Researcher: The target is a response regulator receiver protein from Cyanobacteriota.

Target sequence: MSTKRILLIDDEPDIQVLTQLSLELEANWKVITAASGREGIVLAESQIPDAILLDVMMPEMDGLSTLAKIKTNPKLKHIPVIFLTAKAQISDRKAFYEAGVKGVITKPFDTLTLASQISGFLGW

Starting minibinder: MSPFMRRLAALSREKRRAVRDLDRRAERRVAESRPPASEAMDRVILSFTRRAMAGIRALDRASGGAGPLDD

Modelled complex:
């Protein structure tokens, strides 16, 4: 039942607020939020979260490009990444796992079980 | 008391306000008659916020009801 620190990289403000509240209420986890891949990488380097939730569809630098930067960064490559994605992206699950994610969560997600889903993917 | 209710009781005033504000924004978006896929996440938000707000009101009643969340 250890408290976890999660970095959410997602450009939608209300998803950021919802995720922070959901994980706090379900599991007492702390969520750090970034609105872009660039900001997310800076925060990951300074905060070293226990896991990263990464939106695939972002305007400037998409989730796959952000994942690649995480996986090639010696400080960050050990941090597990889970994609948070709209339903239309599920057909590419093979490519996502080949790129190195530990799981895929579809939007809309179940706020009552979000921490349990993350824990299941990561063995927590 | 459930772990959810215990953590809900521990929310700061700012986080309680964030729940209400999130509810209002999602309700407004749903009222705009959006395509079903675009509103599915907003309905998840509303389900969450309505449960949390009901719990907060119940906690306030149990503690003597001094804090008026307008409802």
């Amino acid at each position: 039942m250890s408290t976890k620190r999660i970095l959410l990289i997602d450009d939608e403000p209300d998803i950021q607020v919802l995720t922070q509240l959901s994980l706090e209420l379900e599991a007492n986890w702390k969520v750090i939020t970034a609105a872009s891949g660039r900001e997310g990488i800076v925060l990951a380097e300074s905060q070293i979260p226990d896991a990263i939730l990464l939106d695939v569809m972002m305007p400037e630098m998409d989730g796959l490009s952000t994942l690649a930067k995480i996986k090639t960064n010696p400080k960050l490559k050990h941090i597990p990444v889970i994609f948070l994605t709209a339903k239309a992206q599920i057909s590419d699950r093979k490519a996502f796992y080949e790129a190195g994610v530990k799981g895929v969560i579809t939007k809309p997600f179940d706020t009552l079980t979000l921490a349990s889903q993350i824990s299941g993917f990561l063995g927590w | 008391m459930s772990p959810f209710m215990r953590r809900l009781a521990a929310l700061s005033r700012e986080k309680r306000r964030a729940v209400r504000d999130l509810d209002r924004r999602a309700e407004r978006r749903v009222a705009e008659s959006r395509p079903p896929a675009s509103e599915a996440m907003d309905r998840v938000i509303l389900s969450f916020t309505r449960r949390a707000m009901a719990g907060i009101r119940a906690l306030d009643r149990a503690s003597g009801g001094a804090g008026p969340l307008d409802d």

Modeller: Every structure and binding outcome here comes from prediction, not measurement.

Researcher: What happens with R7N, L8V and R25N in the binder?

Modeller: Predicted binding is greatly reduced, so the starting design remains the template. Binder R7 hydrogen-bonds to the backbone of target L25 and E26 and rests against L25, A27 and N28; the shorter asparagine reaches only L25. V8 still touches target L25, while N25 loses the salt bridge to target D14. No single edit can be blamed.

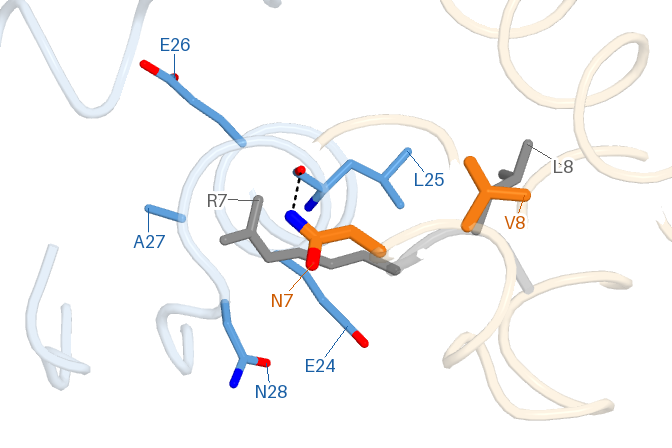
R7N and L8V beside target E24 to N28, with old side chains gray, new ones orange and target residues blue. Throughout, dashed lines are the polar contacts of just the one model drawn; the text follows the consensus of the predictions, so the two can differ.

Researcher: What about L8F alone?

Modeller: The modelled interface deteriorates sharply. Either side chain meets target L25 from helix 1, but neighbouring binder R7 loses its hydrogen bond to the L25 backbone and its contacts with target A27 and N28. The bulkier ring may disturb how the helix sits.

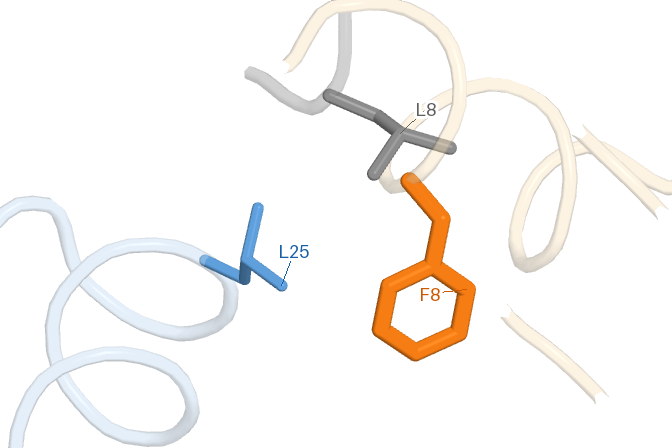
L8F beside target L25.

Researcher: And R7V?

Modeller: It is predicted to weaken binding greatly. Valine touches target E24 and L25, but its side chain cannot form arginine's hydrogen bonds, and binder L11 also loses target L25. This suggests that position 7 needs a long hydrogen-bond donor to reach the backbone where the target helix ends.

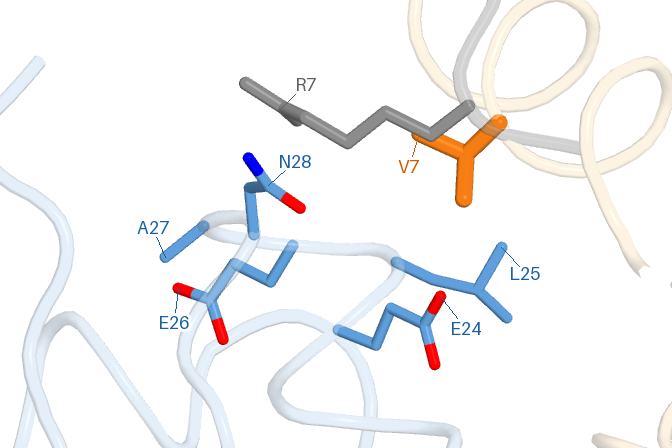
R7V beside target E24 to N28.

Researcher: How does the variant with F4R, L8D and R51I fare?

Modeller: It is predicted to be severely damaging, and no reliable bound arrangement emerges. In the template, F4 and L8 lie against target L25, while R51 grazes target L112. Surrounding a leucine with charges is plausibly costly, though the edits' effects cannot be separated.

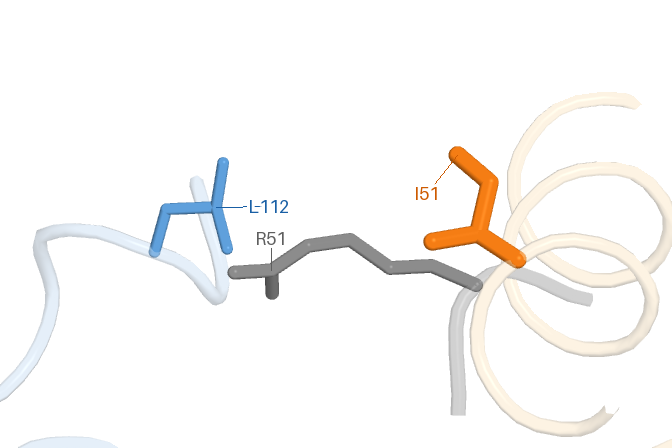
R51I near target L112, with the variant laid onto the template's pose.

Researcher: What does R25H do?

Modeller: Predicted binding is improved, and this variant becomes the template. On helix 2, histidine stays against target D14, replacing arginine's salt bridge with a hydrogen bond. Binder R7 loses contact with target A27, and binder V19 with target L21. A compact polar partner may suit D14 in this setting, but the contacts do not clearly explain the gain.

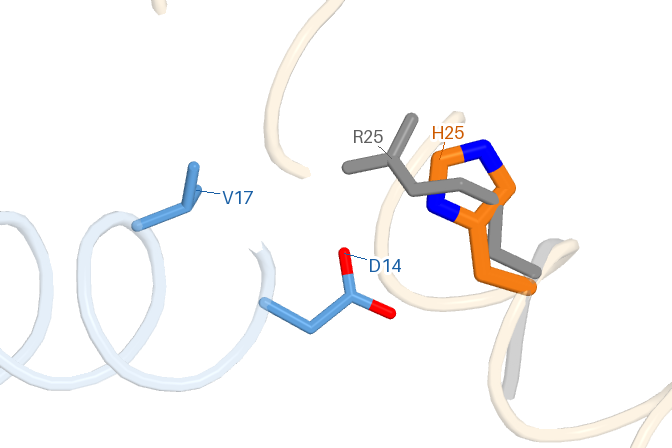
R25H beside target D14 and V17.

Researcher: What about S33G?

Modeller: Predicted binding is essentially unchanged, so the edit is not kept. Neither serine nor the more flexible glycine makes lasting contact with the target from this binder loop.

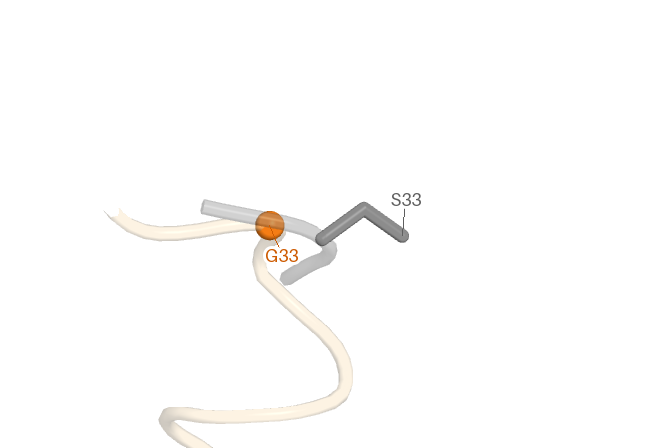
S33G, with no target residue close enough to draw.

Researcher: And A18I, R29K and F48S together?

Modeller: The modelled interface deteriorates badly, leaving the binder's placement uncertain. In the template, A18 brushes target V17 and L21, R29 forms a salt bridge with target D14, and F48 reaches from helix 3 across target L18, L21, S22 and L25. Serine could hardly cover that largely hydrophobic patch, which is a plausible cause, although the other edits may contribute.

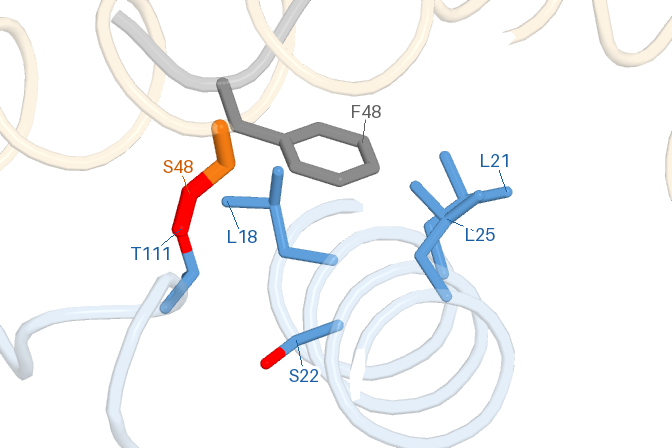
F48S with target L18, L21, S22, L25 and T111.

Researcher: What comes of A10R, E14R and H25R?

Modeller: Together they are predicted to weaken binding. Binder R10 adds a hydrogen bond to target N28 where alanine had no lasting contact, and binder position 14 stays off the interface. R25 trades histidine's hydrogen bond for a salt bridge with target D14. Undoing R25H may account for the decline, but this variant does not isolate it.

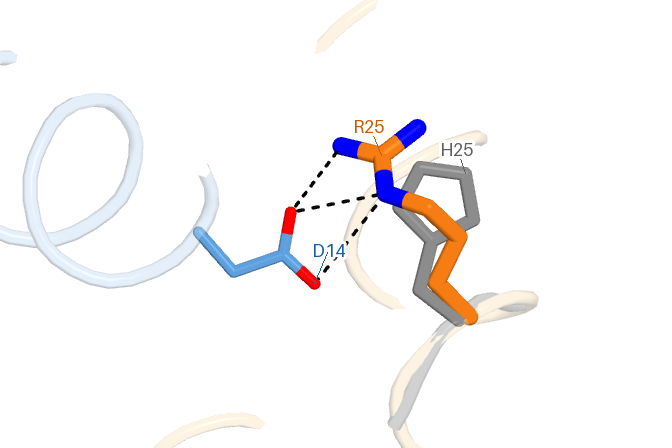
H25R beside target D14.

Researcher: How about F4L, L8R and K15Q?

Modeller: Predicted binding is greatly reduced, with no dependable pose to inspect. The template's F4 contacts target L25 and E26, L8 contacts L25, and K15 lies along target L21 while forming a salt bridge with E24. The edits shrink one hydrophobic side chain, give another a charge and neutralize the lysine, any of which could matter.

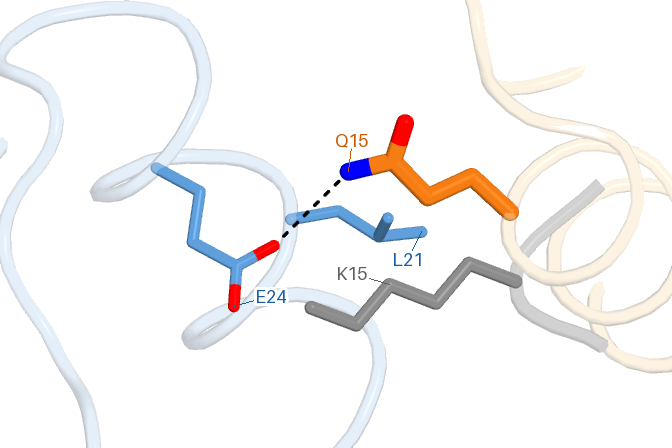
K15Q with target L21 and E24.

Researcher: What does D23Y do?

Modeller: On this template it is predicted to be very damaging. The aspartate on helix 2 has no persistent target contact, and tyrosine only skims target L18. Yet the binder shifts: F4 loses target E26, K15 loses target L21, and R51 loses its salt bridge to E26. The cost seems to come indirectly, through that shift.

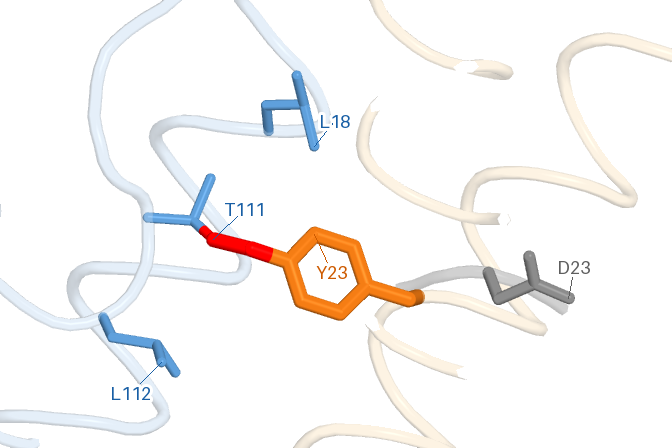
D23Y near target L18, T111 and L112, with the old binder laid onto the new pose.

Researcher: And H25R with R50N and G67F?

Modeller: The combination is predicted to be tolerated, without a gain, so the template keeps H25. Arginine again exchanges the hydrogen bond to target D14 for a salt bridge, while binder positions 50 and 67 have no stable target contact before or after. Histidine's advantage therefore appears to depend on the rest of the sequence.

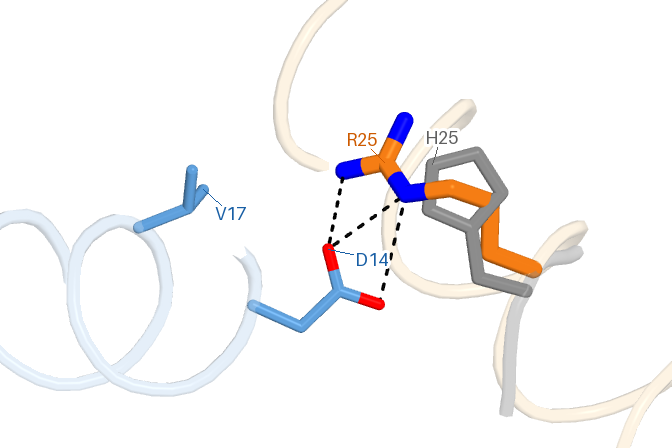
H25R beside target D14 and V17.

Researcher: What is the effect of V44A?

Modeller: Predicted binding is reduced. From helix 3, valine lightly touches target P108, F109 and T111, whereas alanine grazes only P108. Among other changes, neighbouring binder I45 loses target L18. Valine's bulk may help seat the helix despite its light contacts.

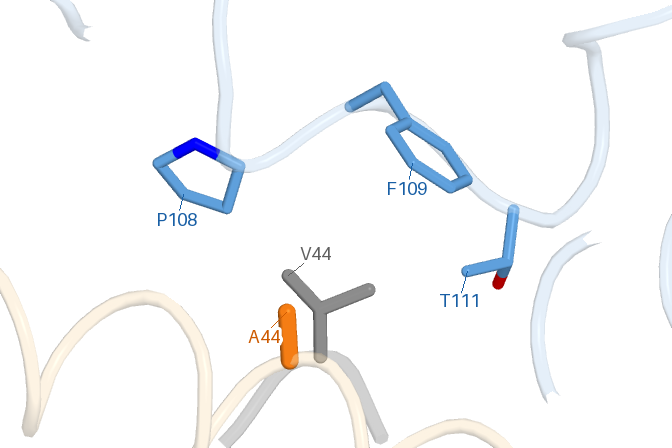
V44A near target P108, F109 and T111.

Researcher: And L22S?

Modeller: It is predicted to weaken binding drastically, and the binder cannot be placed with confidence. Binder L22 sits against target D14 and L18. A small, polar serine probably leaves L18 poorly covered, suggesting that helix 2 needs a hydrophobic anchor here.

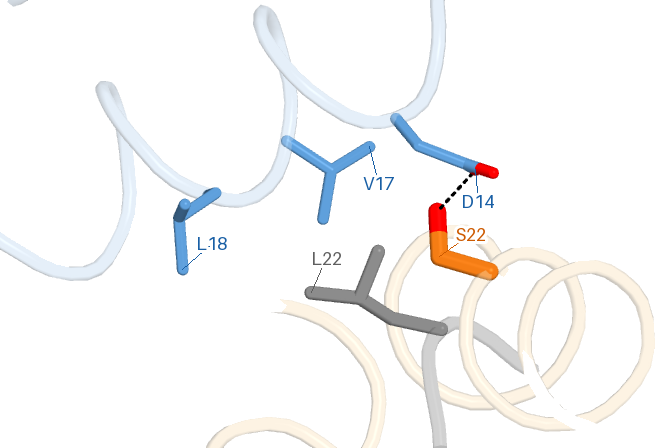
L22S with target D14, V17 and L18.

Researcher: What about G67F by itself?

Modeller: Predicted binding is about the same, and the template stands. Like glycine, phenylalanine finds no lasting target partner from this binder loop, so the added ring appears to contribute little.

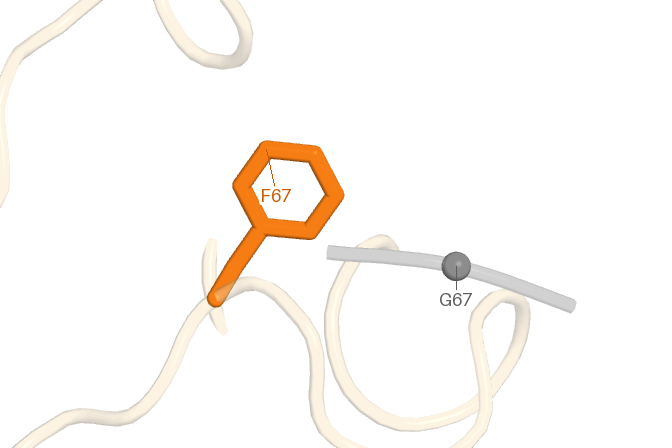
G67F, with the old binder laid onto the new pose and no target residue close enough to draw.

Researcher: What happens when D23Y, H25R and S33G are combined?

Modeller: The modelled interface improves, and all three edits enter the template. R25 forms a salt bridge with target D14 in place of histidine's hydrogen bond, and binder R7 regains target A27. Positions 23 and 33 hold no steady contact with the target before or after, so the contacts explain little. D23Y alone is predicted to be very damaging and S33G alone neutral, which suggests that these edits do not simply add up.

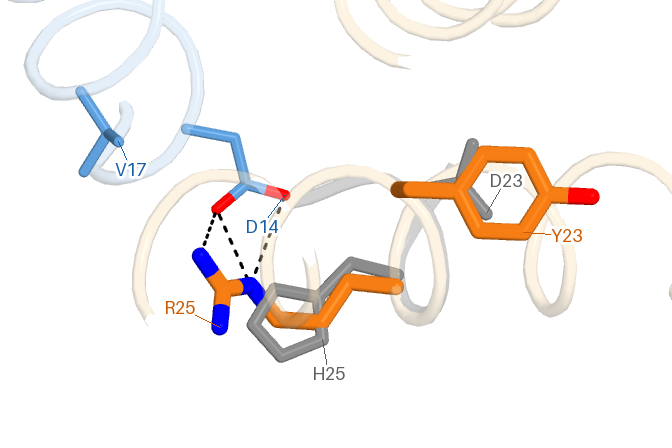
H25R and D23Y with target D14 and V17.

Researcher: How does L11Y fare?

Modeller: Predicted binding is effectively unchanged, so leucine stays. From a binder loop, L11 touches target L25; tyrosine also reaches L21 and E24 and hydrogen-bonds to E24. However, binder K15 stops packing against those same residues, so the gain and loss may cancel.

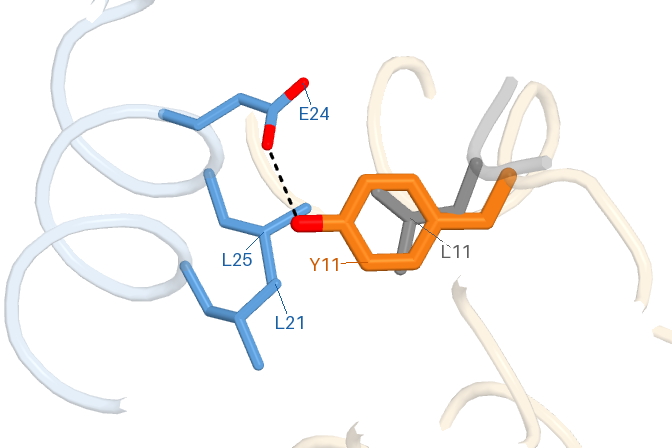
L11Y beside target L21, E24 and L25.

Researcher: And M41R?

Modeller: It is predicted to be tolerated, with no advantage, and is not carried forward. Methionine on helix 3 nestles against target I15, P108 and F109. Arginine keeps I15, gives up P108 and F109, and forms a salt bridge with target E12. The charge pair may compensate for the lost hydrophobic contact.

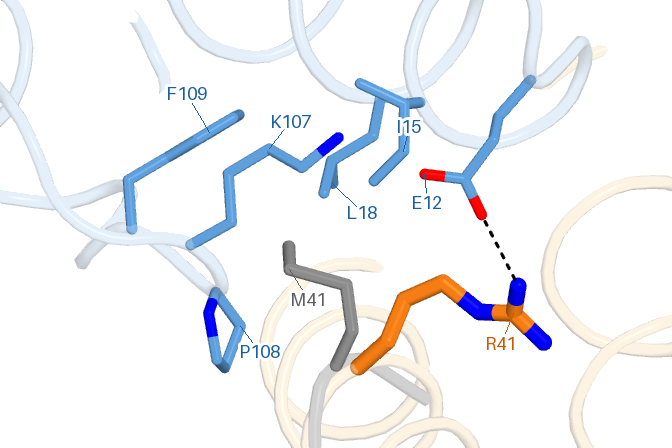
M41R with target E12, I15, P108, F109 and nearby residues.

Researcher: Which design is best overall?

Modeller: The variant combining D23Y, H25R and S33G. Because position 25 returns to arginine, it differs from the start only by D23Y and S33G. Its predicted binding is greatly improved over the start, and its interface is modelled with confidence.

Its sequence is: MSPFMRRLAALSREKRRAVRDLYRRAERRVAEGRPPASEAMDRVILSFTRRAMAGIRALDRASGGAGPLDD

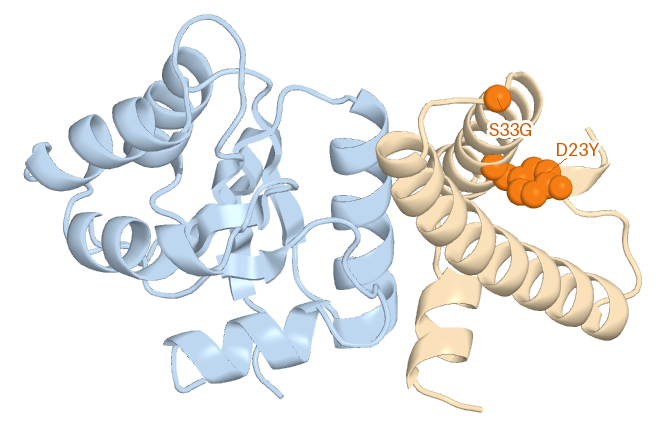
The final complex, with the target pale blue, the binder pale orange and side chains that differ from the start as orange spheres.

Researcher: What does this target want from a binder?

Modeller: The predictions favor hydrophobic cover for the target helix bearing L18, L21 and L25. Binder F4, L8 and L11 gather around L25, binder L22 and I45 cover L18, and F48 spans that face. Fit seems to matter, since leucine does far better than phenylalanine at position 8. Near target P108, valine is preferred to alanine at binder position 44, while position 41 accepts methionine or arginine.

Around that patch, the favored design supplies polar partners: R7 for the backbone of target L25 and E26, K15 for target E24, R51 for target E26, and R25 and R29 for target D14. Histidine also serves at binder position 25, depending on the surrounding sequence.

The predictions argue against shortening R7 or making binder L22 small and polar. Charges at positions 4 and 8 and loss of the F48 ring also look risky, although that evidence comes only from combined edits. Y23 and G33 are favored together alongside R25, so they are best judged as a set.